Target, a bacterial glucosyl-3-phosphoglycerate synthase: MKVSVIIPAYNEGARIQKVISAVKRAGLPSEIIVVSDGSTDDTVEIAGSEGVNVIELPHNQGKGAAMKAGVCSTDAEIYVFIDADLVGLTPGHVDSLIRPIAEGEADATLGVFGGGRVATDFAQKMTPGLSGQRAVKAEFLKNLPSIEESGFGVEVMLNKHLERQHAKVKRVELHGVSQILKEEKMGGLEGLAARIKMYKDIVTHMK

Starting nanobody (VHH): DVQLQASGGGSVQAGGSLRLSCVASQNISSIIQMGWYRQVPGSQRERVALIFGDETDYAGSVEGRFTISRDNAKNSIYLQMNNLKPEDSAVYYCRANKSGLYWGQGTQVTVSS

Predicted complex (target, then binder):
């Protein structure tokens, strides 16, 4: 059973090493593919130094494009998507996303945050379907239009796509995992604007 | 590990052409991405061209003049450089991405005006 972990990354040099390390120590992944979405910092170099596969896109095209490039680069039975900026990710979390599918109990899993940083937990309570952490059987990624869509649109569209195909989706709690908010990365004013845009995009895509 | 041997550099006058070659120690159909980079002393390496699957990509400064290609039977990629300009003068490196990043040794390209 081939399990490919796809880690889309854009300027995550400060955080990606710990994420890669957790995935490398997991028992179920067969390979790890980091897709740099046009990073301008040391993201590619750090990923390369971890000895994982790296795809370097020439410029920033959005998370959906990075995910598509990763999926198209390999032929796996299960694809796992892990964001490059997670805090507290463990090998057990990675395996917990895969195991329900590997044991025939689900067609996909959706990681939900809990017990981590307060800001991330609040966002998950408001919009639980927006987790970027998931595993999916390859058959459910075929004929997926617009996987290049950026931002939260790709997560919502993937959820709707799986629902339309009657995929059995199991929620998996990633206890103690959190994600750094865009406002913390970009400063207060820009981060506030990103949060406002995030809620606007959520309302648009959930209706 | 992937070992890469780059060759084909040299001196040409502006408007001339060169073809760089990079031979890999492994079957290149198993290498997830390959590319050409260049470096002028005192500067960072600059991406010139990428090839992955059936797709290619070029830096804007070389688009239309340079072509990257792959020959799986010879385990090689190439960079055909046409209409060369003095600003193309650099050391050119090939890179392979497979369970890490692997670089070839550089080959010097010098374009005189």
């Amino acid at each position: 059973m081939k399990v490919s972990v796809i880690i889309p990354a854009y300027n995550e040099g400060a955080r990606i090493q710990k994420v890669i390390s957790a995935v490398k120590r997991a028992g179920l992944p067969s390979e790890i593919i980091v897709v740099s979405d046009g990073s301008t910092d040391d993201t590619v170099e750090i990923a390369g130094s971890e000895g994982v596969n790296v795809i370097e896109l020439p410029h920033n095209q959005g998370k959906g494009a990075a995910m598509k490039a990763g999926v198209c680069s390999t032929d796996a039975e299960i694809y796992v998507f892990i964001d490059a900026d997670l805090v507290g990710l463990t090998p057990g979390h990675v395996d917990s996303l895969i195991r329900p599918i590997a044991e025939g109990e689900a067609d996909a899993t959706l990681g939900v945050f809990g017990g981590g940083r307060v800001a991330t937990d609040f966002a998950q309570k408001m919009t639980p379907g927006l987790s970027g952490q998931r595993a999916v059987k390859a058959e459910f990624l075929k004929n997926l239009p617009s996987i290049e869509e950026s931002g939260f649109g790709v997560e919502v569209m993937l959820n709707k796509h799986l629902e339309r195909q009657h995929a059995k989706v199991k929620r998996v709690e990633l206890h103690g995992v959190s994600q750094i908010l865009k406002e913390e990365k970009m400063g207060g004013l820009e981060g506030l604007a990103a949060r406002i845009k995030m809620y606007k995009d959520i309302v648009t895509h959930m209706k | 590990d992937v070992q890469l041997q780059a060759s084909g550099g040299g001196s040409v006058q502006a408007g001339g052409s060169l073809r760089l070659s990079c031979v890999a120690s492994q079957n290149i159909s198993s290498i997830i991405q390959m590319g050409w980079y260049r470096q002028v002393p005192g500067s960072q390496r600059e991406r010139v061209a990428l090839i992955f699957g059936d797709e290619t990509d070029y830096a804007g400064s070389v688009e239309g003049r340079f072509t990257i290609s792959r020959d799986n039977a010879k385990n090689s990629i190439y960079l055909q450089m046409n209409n060369l300009k003095p600003e193309d003068s650099a050391v050119y490196y090939c890179r392979a991405n497979k369970s890490g990043l692997y670089w070839g040794q550089g080959t010097q390209v010098t374009v005189s005006s």

The site centers on the target's N53–E56 strand and the loop residues flanking it, G51, V52, L57 and P58. Around these lie strand residue I33, loop residue S39 and helix residues V44, E45, G48 and S73. Numbering is sequential along each chain, with no antibody scheme applied. All structures and effects on binding here come from computation, not experiment. Each mutant is made from, and compared with, the best design so far, which I call the parent.

Start with G100K in CDR3, where the glycine makes a backbone-to-backbone hydrogen bond with target V52. Predicted affinity decreases sharply. The mutant cannot be placed reliably on the target, so there are no new contacts to read. One inference is that two backbones this close leave little room for a long side chain.

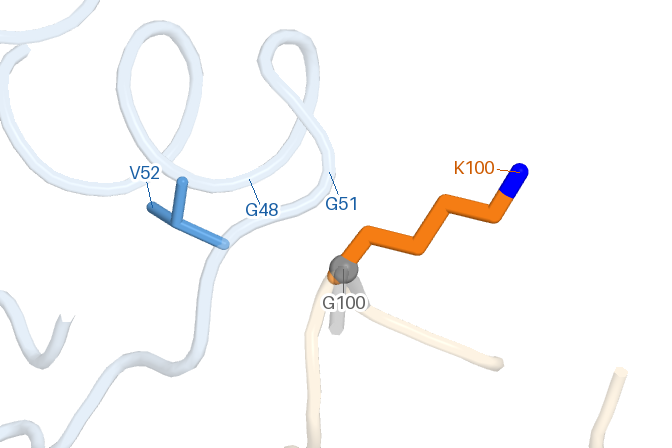
G100K laid onto the parent's pose near target G48, G51 and V52, with the old residue in gray, the new one in orange and target residues in blue. Dashes in these pictures mark polar contacts in a single prediction; the text goes by what most predictions agree on, which may be fewer bonds.

G100V puts a shorter, uncharged side chain on the same partner of target V52. This mutant ranks far worse than the parent, and its binding mode is also uncertain. Lysine's charge and length are therefore unlikely to be the whole story. The loop may need glycine's small size or its unusual range of backbone angles.

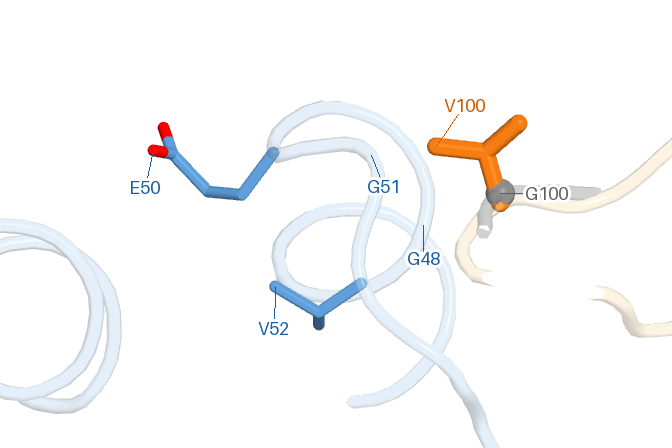
G100V superimposed on the parent's pose, with target G48, E50, G51 and V52.

In CDR2, F52E replaces a phenylalanine that only grazes target L57. Computed binding goes down steeply, and no dependable model of the complex emerges. Losing such a light contact hardly explains that. More likely, a carboxylate is costly to place beside the target's hydrophobic I55 and L57.

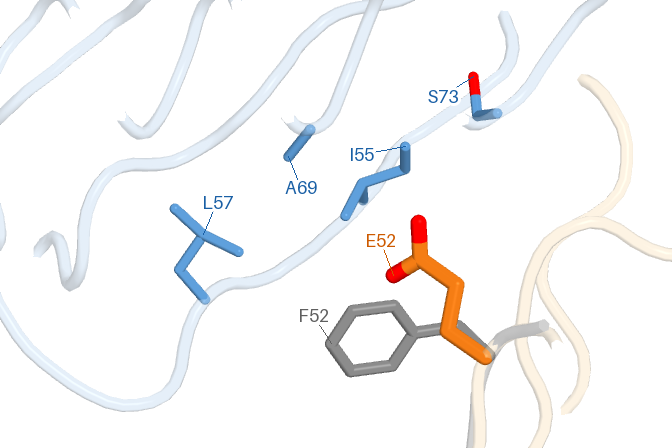
F52E laid onto the parent's pose, with target I55, L57, A69 and S73.

I32P changes a CDR1 isoleucine that rests against target I33, N53, I55 and S73. The substitution is computed to be unfavorable. The modelled placement is too uncertain to interpret, but proline has less reach than isoleucine and restricts the backbone, so it probably covers this patch less well.

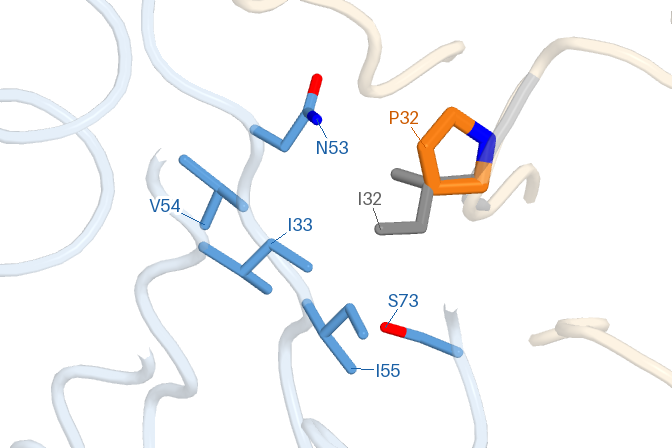
I32P with target I33, N53, V54, I55 and S73.

R95N exchanges the CDR3 arginine that forms a salt bridge with target E56. It ranks far worse, with no well-defined complex. Asparagine is neutral and much shorter, so it presumably cannot stand in for that ion pair, even though binder R47 and Y37 are still available to the same glutamate.

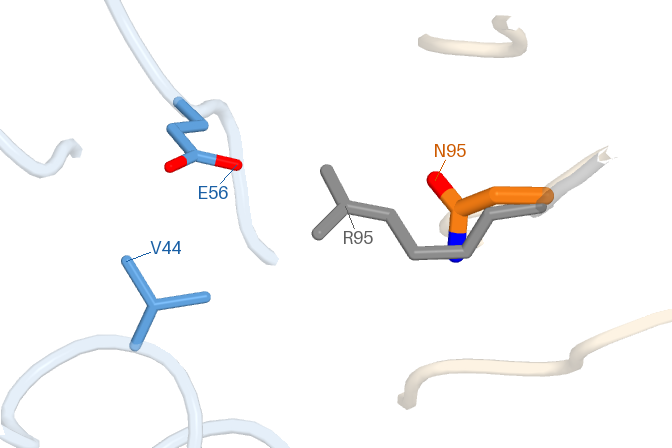
R95N overlaid on the parent's pose, with target V44 and E56.

Further along CDR3, L101N alters the leucine lying against V44 and G48 of the target helix. There is a large decrease in predicted affinity, and the binder's position is unresolved. Asparagine is close to leucine in size, which points to polarity as the problem: an amide gains little by leaving water for a nonpolar surface.

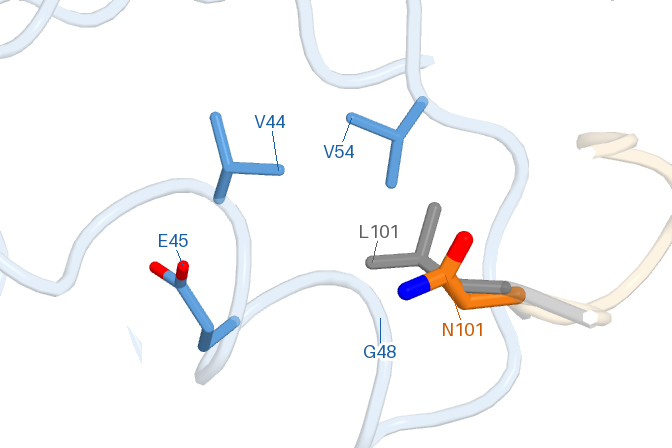
L101N laid onto the parent's pose, with target V44, E45, G48 and V54.

S99R changes a CDR3 serine whose backbone hydrogen-bonds to target N53. Computed binding goes up, and this mutant becomes the parent. The arginine keeps the backbone bond without adding a contact of its own, while binder F52 now packs against target I55. A small shift in how the nanobody sits may be responsible, though the contacts at position 99 do not explain the gain.

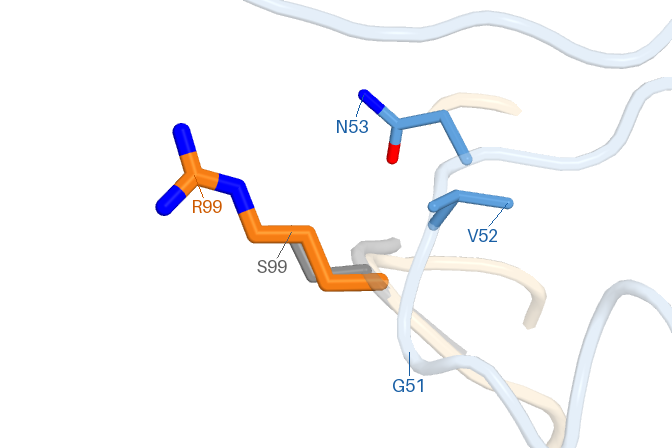
S99R with target G51, V52 and N53.

On the S99R parent, Q33L replaces a CDR1 glutamine that lies against target I55 and E56 and hydrogen-bonds to the E56 backbone. It is computed to be strongly unfavorable, and gives no trustworthy pose. Leucine could offer hydrophobic contact, but its side chain cannot form a hydrogen bond, which suggests that the glutamine's amide matters.

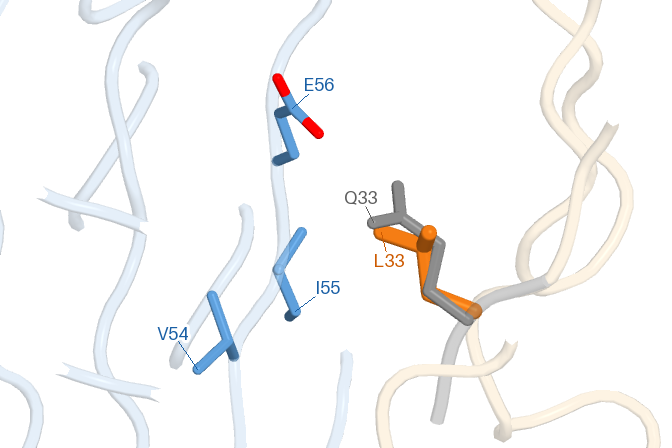
Q33L superimposed on the parent's pose, with target V54, I55 and E56.

L101N is now made with R99 in place, where the leucine still contacts target V44 and G48. Once more it ranks far worse and cannot be positioned with confidence. Whatever S99R contributes, it does not appear to relieve the need for a nonpolar side chain against the helix.

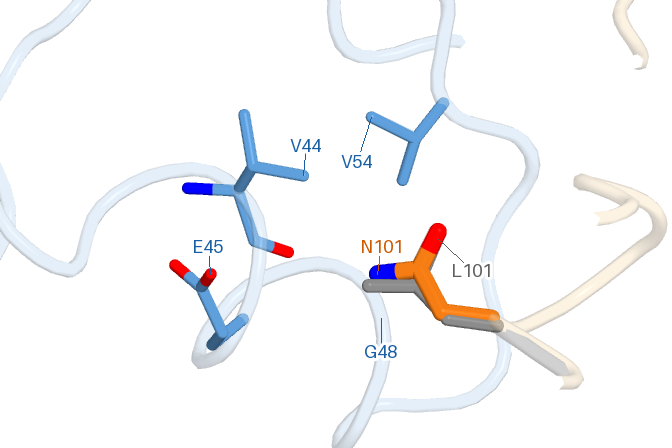
L101N laid onto the pose of the S99R parent, with target V44, E45, G48 and V54.

Q33K swaps lysine for the glutamine that touches target I55 and bonds to the E56 backbone. Predicted affinity decreases greatly, again without a reliable structure. Lysine can donate hydrogen bonds, but it has a different geometry, cannot accept them and carries a charge that is expensive to bury. Taken with Q33L, this suggests a specific fit for the neutral amide.

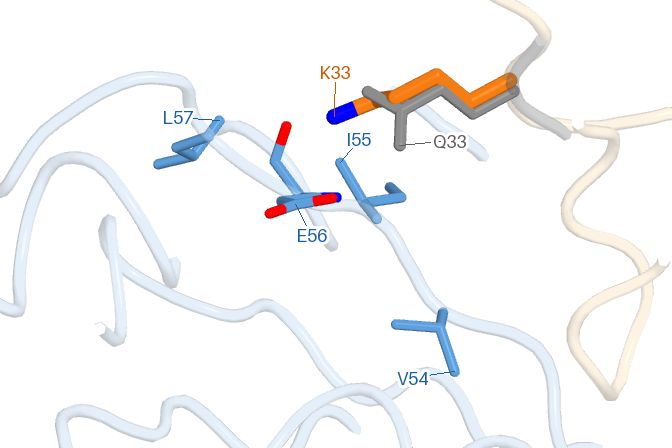
Q33K overlaid on the parent's pose, with target V54, I55, E56 and L57.

F52Y adds a hydroxyl to the CDR2 ring, which in this parent sits against target I55. The mutant ranks better, making S99R+F52Y the parent. Tyrosine contacts both I55 and L57, with no hydrogen bond to the target apparent. The likely benefit is fuller coverage of this hydrophobic pair by a large ring, something glutamate could not supply.

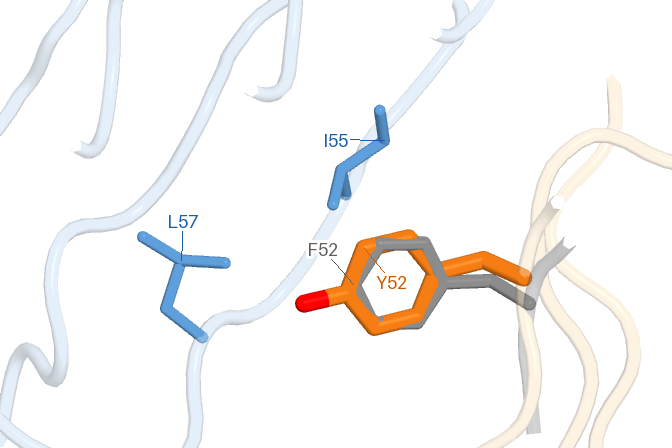
F52Y with target I55 and L57.

Also in CDR2, D57P replaces an aspartate that leans on target P58. Predicted affinity increases, and the parent is now S99R+F52Y+D57P. The new proline touches the same residue, so the contacts alone do not account for the difference. A nonpolar ring plausibly suits the target's proline better than a carboxylate does, and it may also steady the binder's backbone.

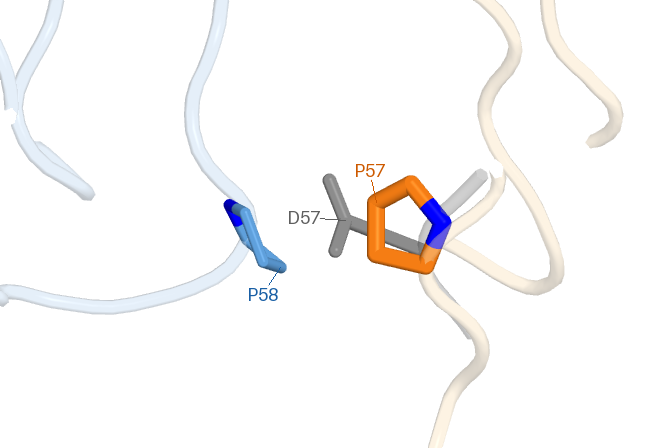
Binder substitution D57P beside target P58.

L101K puts a long, positively charged side chain where leucine meets target V44 and G48. Computed binding goes down by a wide margin. The lysine only brushes target V44 and E56, and the interface rearranges. Binder N97 gains a hydrogen bond to target E56, and binder R99 settles against target G51 and V52. Meanwhile, target E56 loses its hydrogen bond from Y37 and its packing with R47, and binder I32 leaves target I33. As with asparagine, a polar group seems a poor match for the helix face, and the new contacts do not compensate.

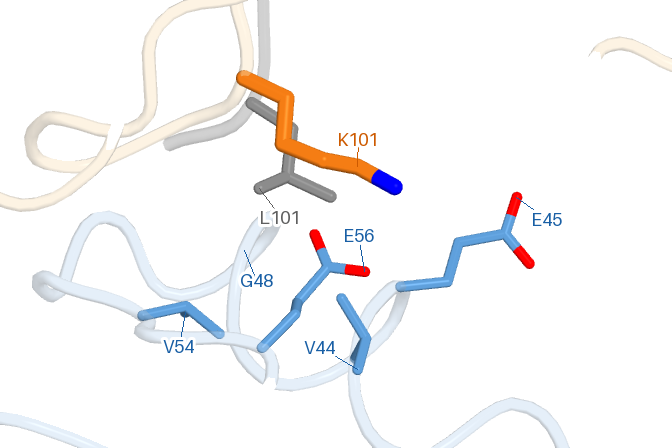
L101K with target V44, E45, G48, V54 and E56.

Y52H changes the ring that spans target I55 and L57. This substitution is computed to be unfavorable. Histidine keeps I55 but loses L57, although binder R47 gains a hydrogen bond to the backbone of target S39 and binder L50 now touches target E56. The smaller, more polar ring probably covers the hydrophobic pair less effectively.

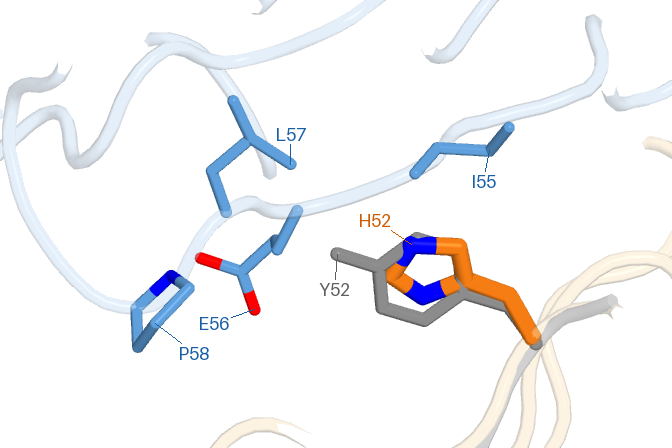
Y52H with target I55, E56, L57 and P58.

G100S places a small polar side chain on the glycine that pairs with the backbone of target V52. It ranks far worse than the parent. The backbone hydrogen bond is gone, and serine makes only glancing contact with target G48 and V52. Elsewhere, binder R47 reaches target G38 and the S39 backbone, binder L50 meets target E56, and binder Y52 loses target L57. With lysine and valine also disfavored, the simplest reading is that even a small side chain disturbs the close backbone pairing.

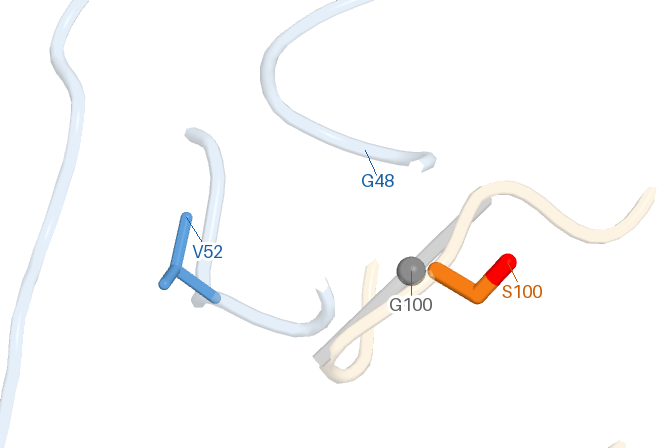
G100S with target G48 and V52.

P57T substitutes threonine for the binder proline resting on target P58. Predicted affinity decreases. Threonine still touches P58, as aspartate did. Since proline outranks both a charged and a neutral residue, its advantage probably comes from ring shape or rigidity and goes beyond removing a charge.

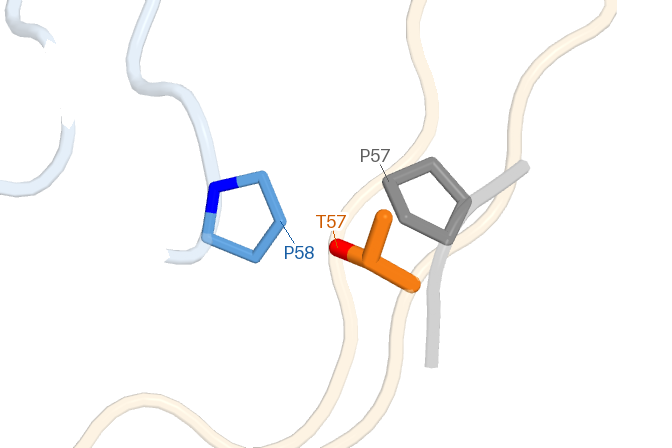
Binder substitution P57T beside target P58.

I32A shortens the CDR1 side chain that contacts target I33, N53, I55 and S73. Computed binding goes down sharply. Alanine retains only N53, so the likely cost is the lost packing, especially against the two target isoleucines. This agrees with I32P in suggesting that the position needs hydrophobic bulk.

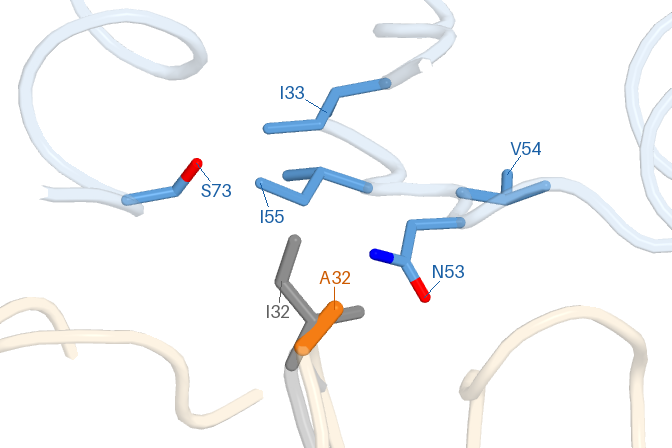
I32A with target I33, N53, V54, I55 and S73.

The best design of the series is S99R+F52Y+D57P. It ranks far better than the starting nanobody, and its interface is predicted with confidence.

Its sequence: DVQLQASGGGSVQAGGSLRLSCVASQNISSIIQMGWYRQVPGSQRERVALIYGDETPYAGSVEGRFTISRDNAKNSIYLQMNNLKPEDSAVYYCRANKRGLYWGQGTQVTVSS

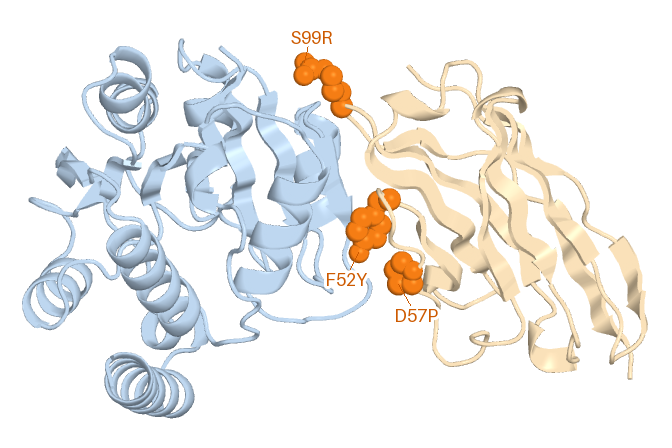
The whole final complex, with the target in pale blue, the binder in pale orange and the side chains changed by S99R+F52Y+D57P as orange spheres.

For this target, the predictions favor a binder that hydrogen-bonds along the V52–E56 stretch. Binder G100 pairs with the V52 backbone, the backbone of R99 bonds to N53, N97 bonds to the V54 backbone, and Q33 bonds to the E56 backbone. Target E56 is also held by salt bridges from binder R47 and R95 and a hydrogen bond from Y37. Glycine at 100, glutamine at 33 and arginine at 95 are strongly preferred over the alternatives tried, and arginine outranks serine at 99 for reasons that remain unclear. Binder Y37, R47 and N97 are never varied, so their importance rests on the modelled contacts alone.

Around that polar center, the predictions favor nonpolar packing: isoleucine at 32 against target I33 and I55, tyrosine at 52 across target I55 and L57, proline at 57 against target P58, and leucine at 101 on target V44 and G48. They argue against adding a side chain at 100, placing polar or charged groups at 101, using an acid or a smaller ring at 52, reducing the bulk at 32, and giving up the amide at 33 or the positive charge at 95.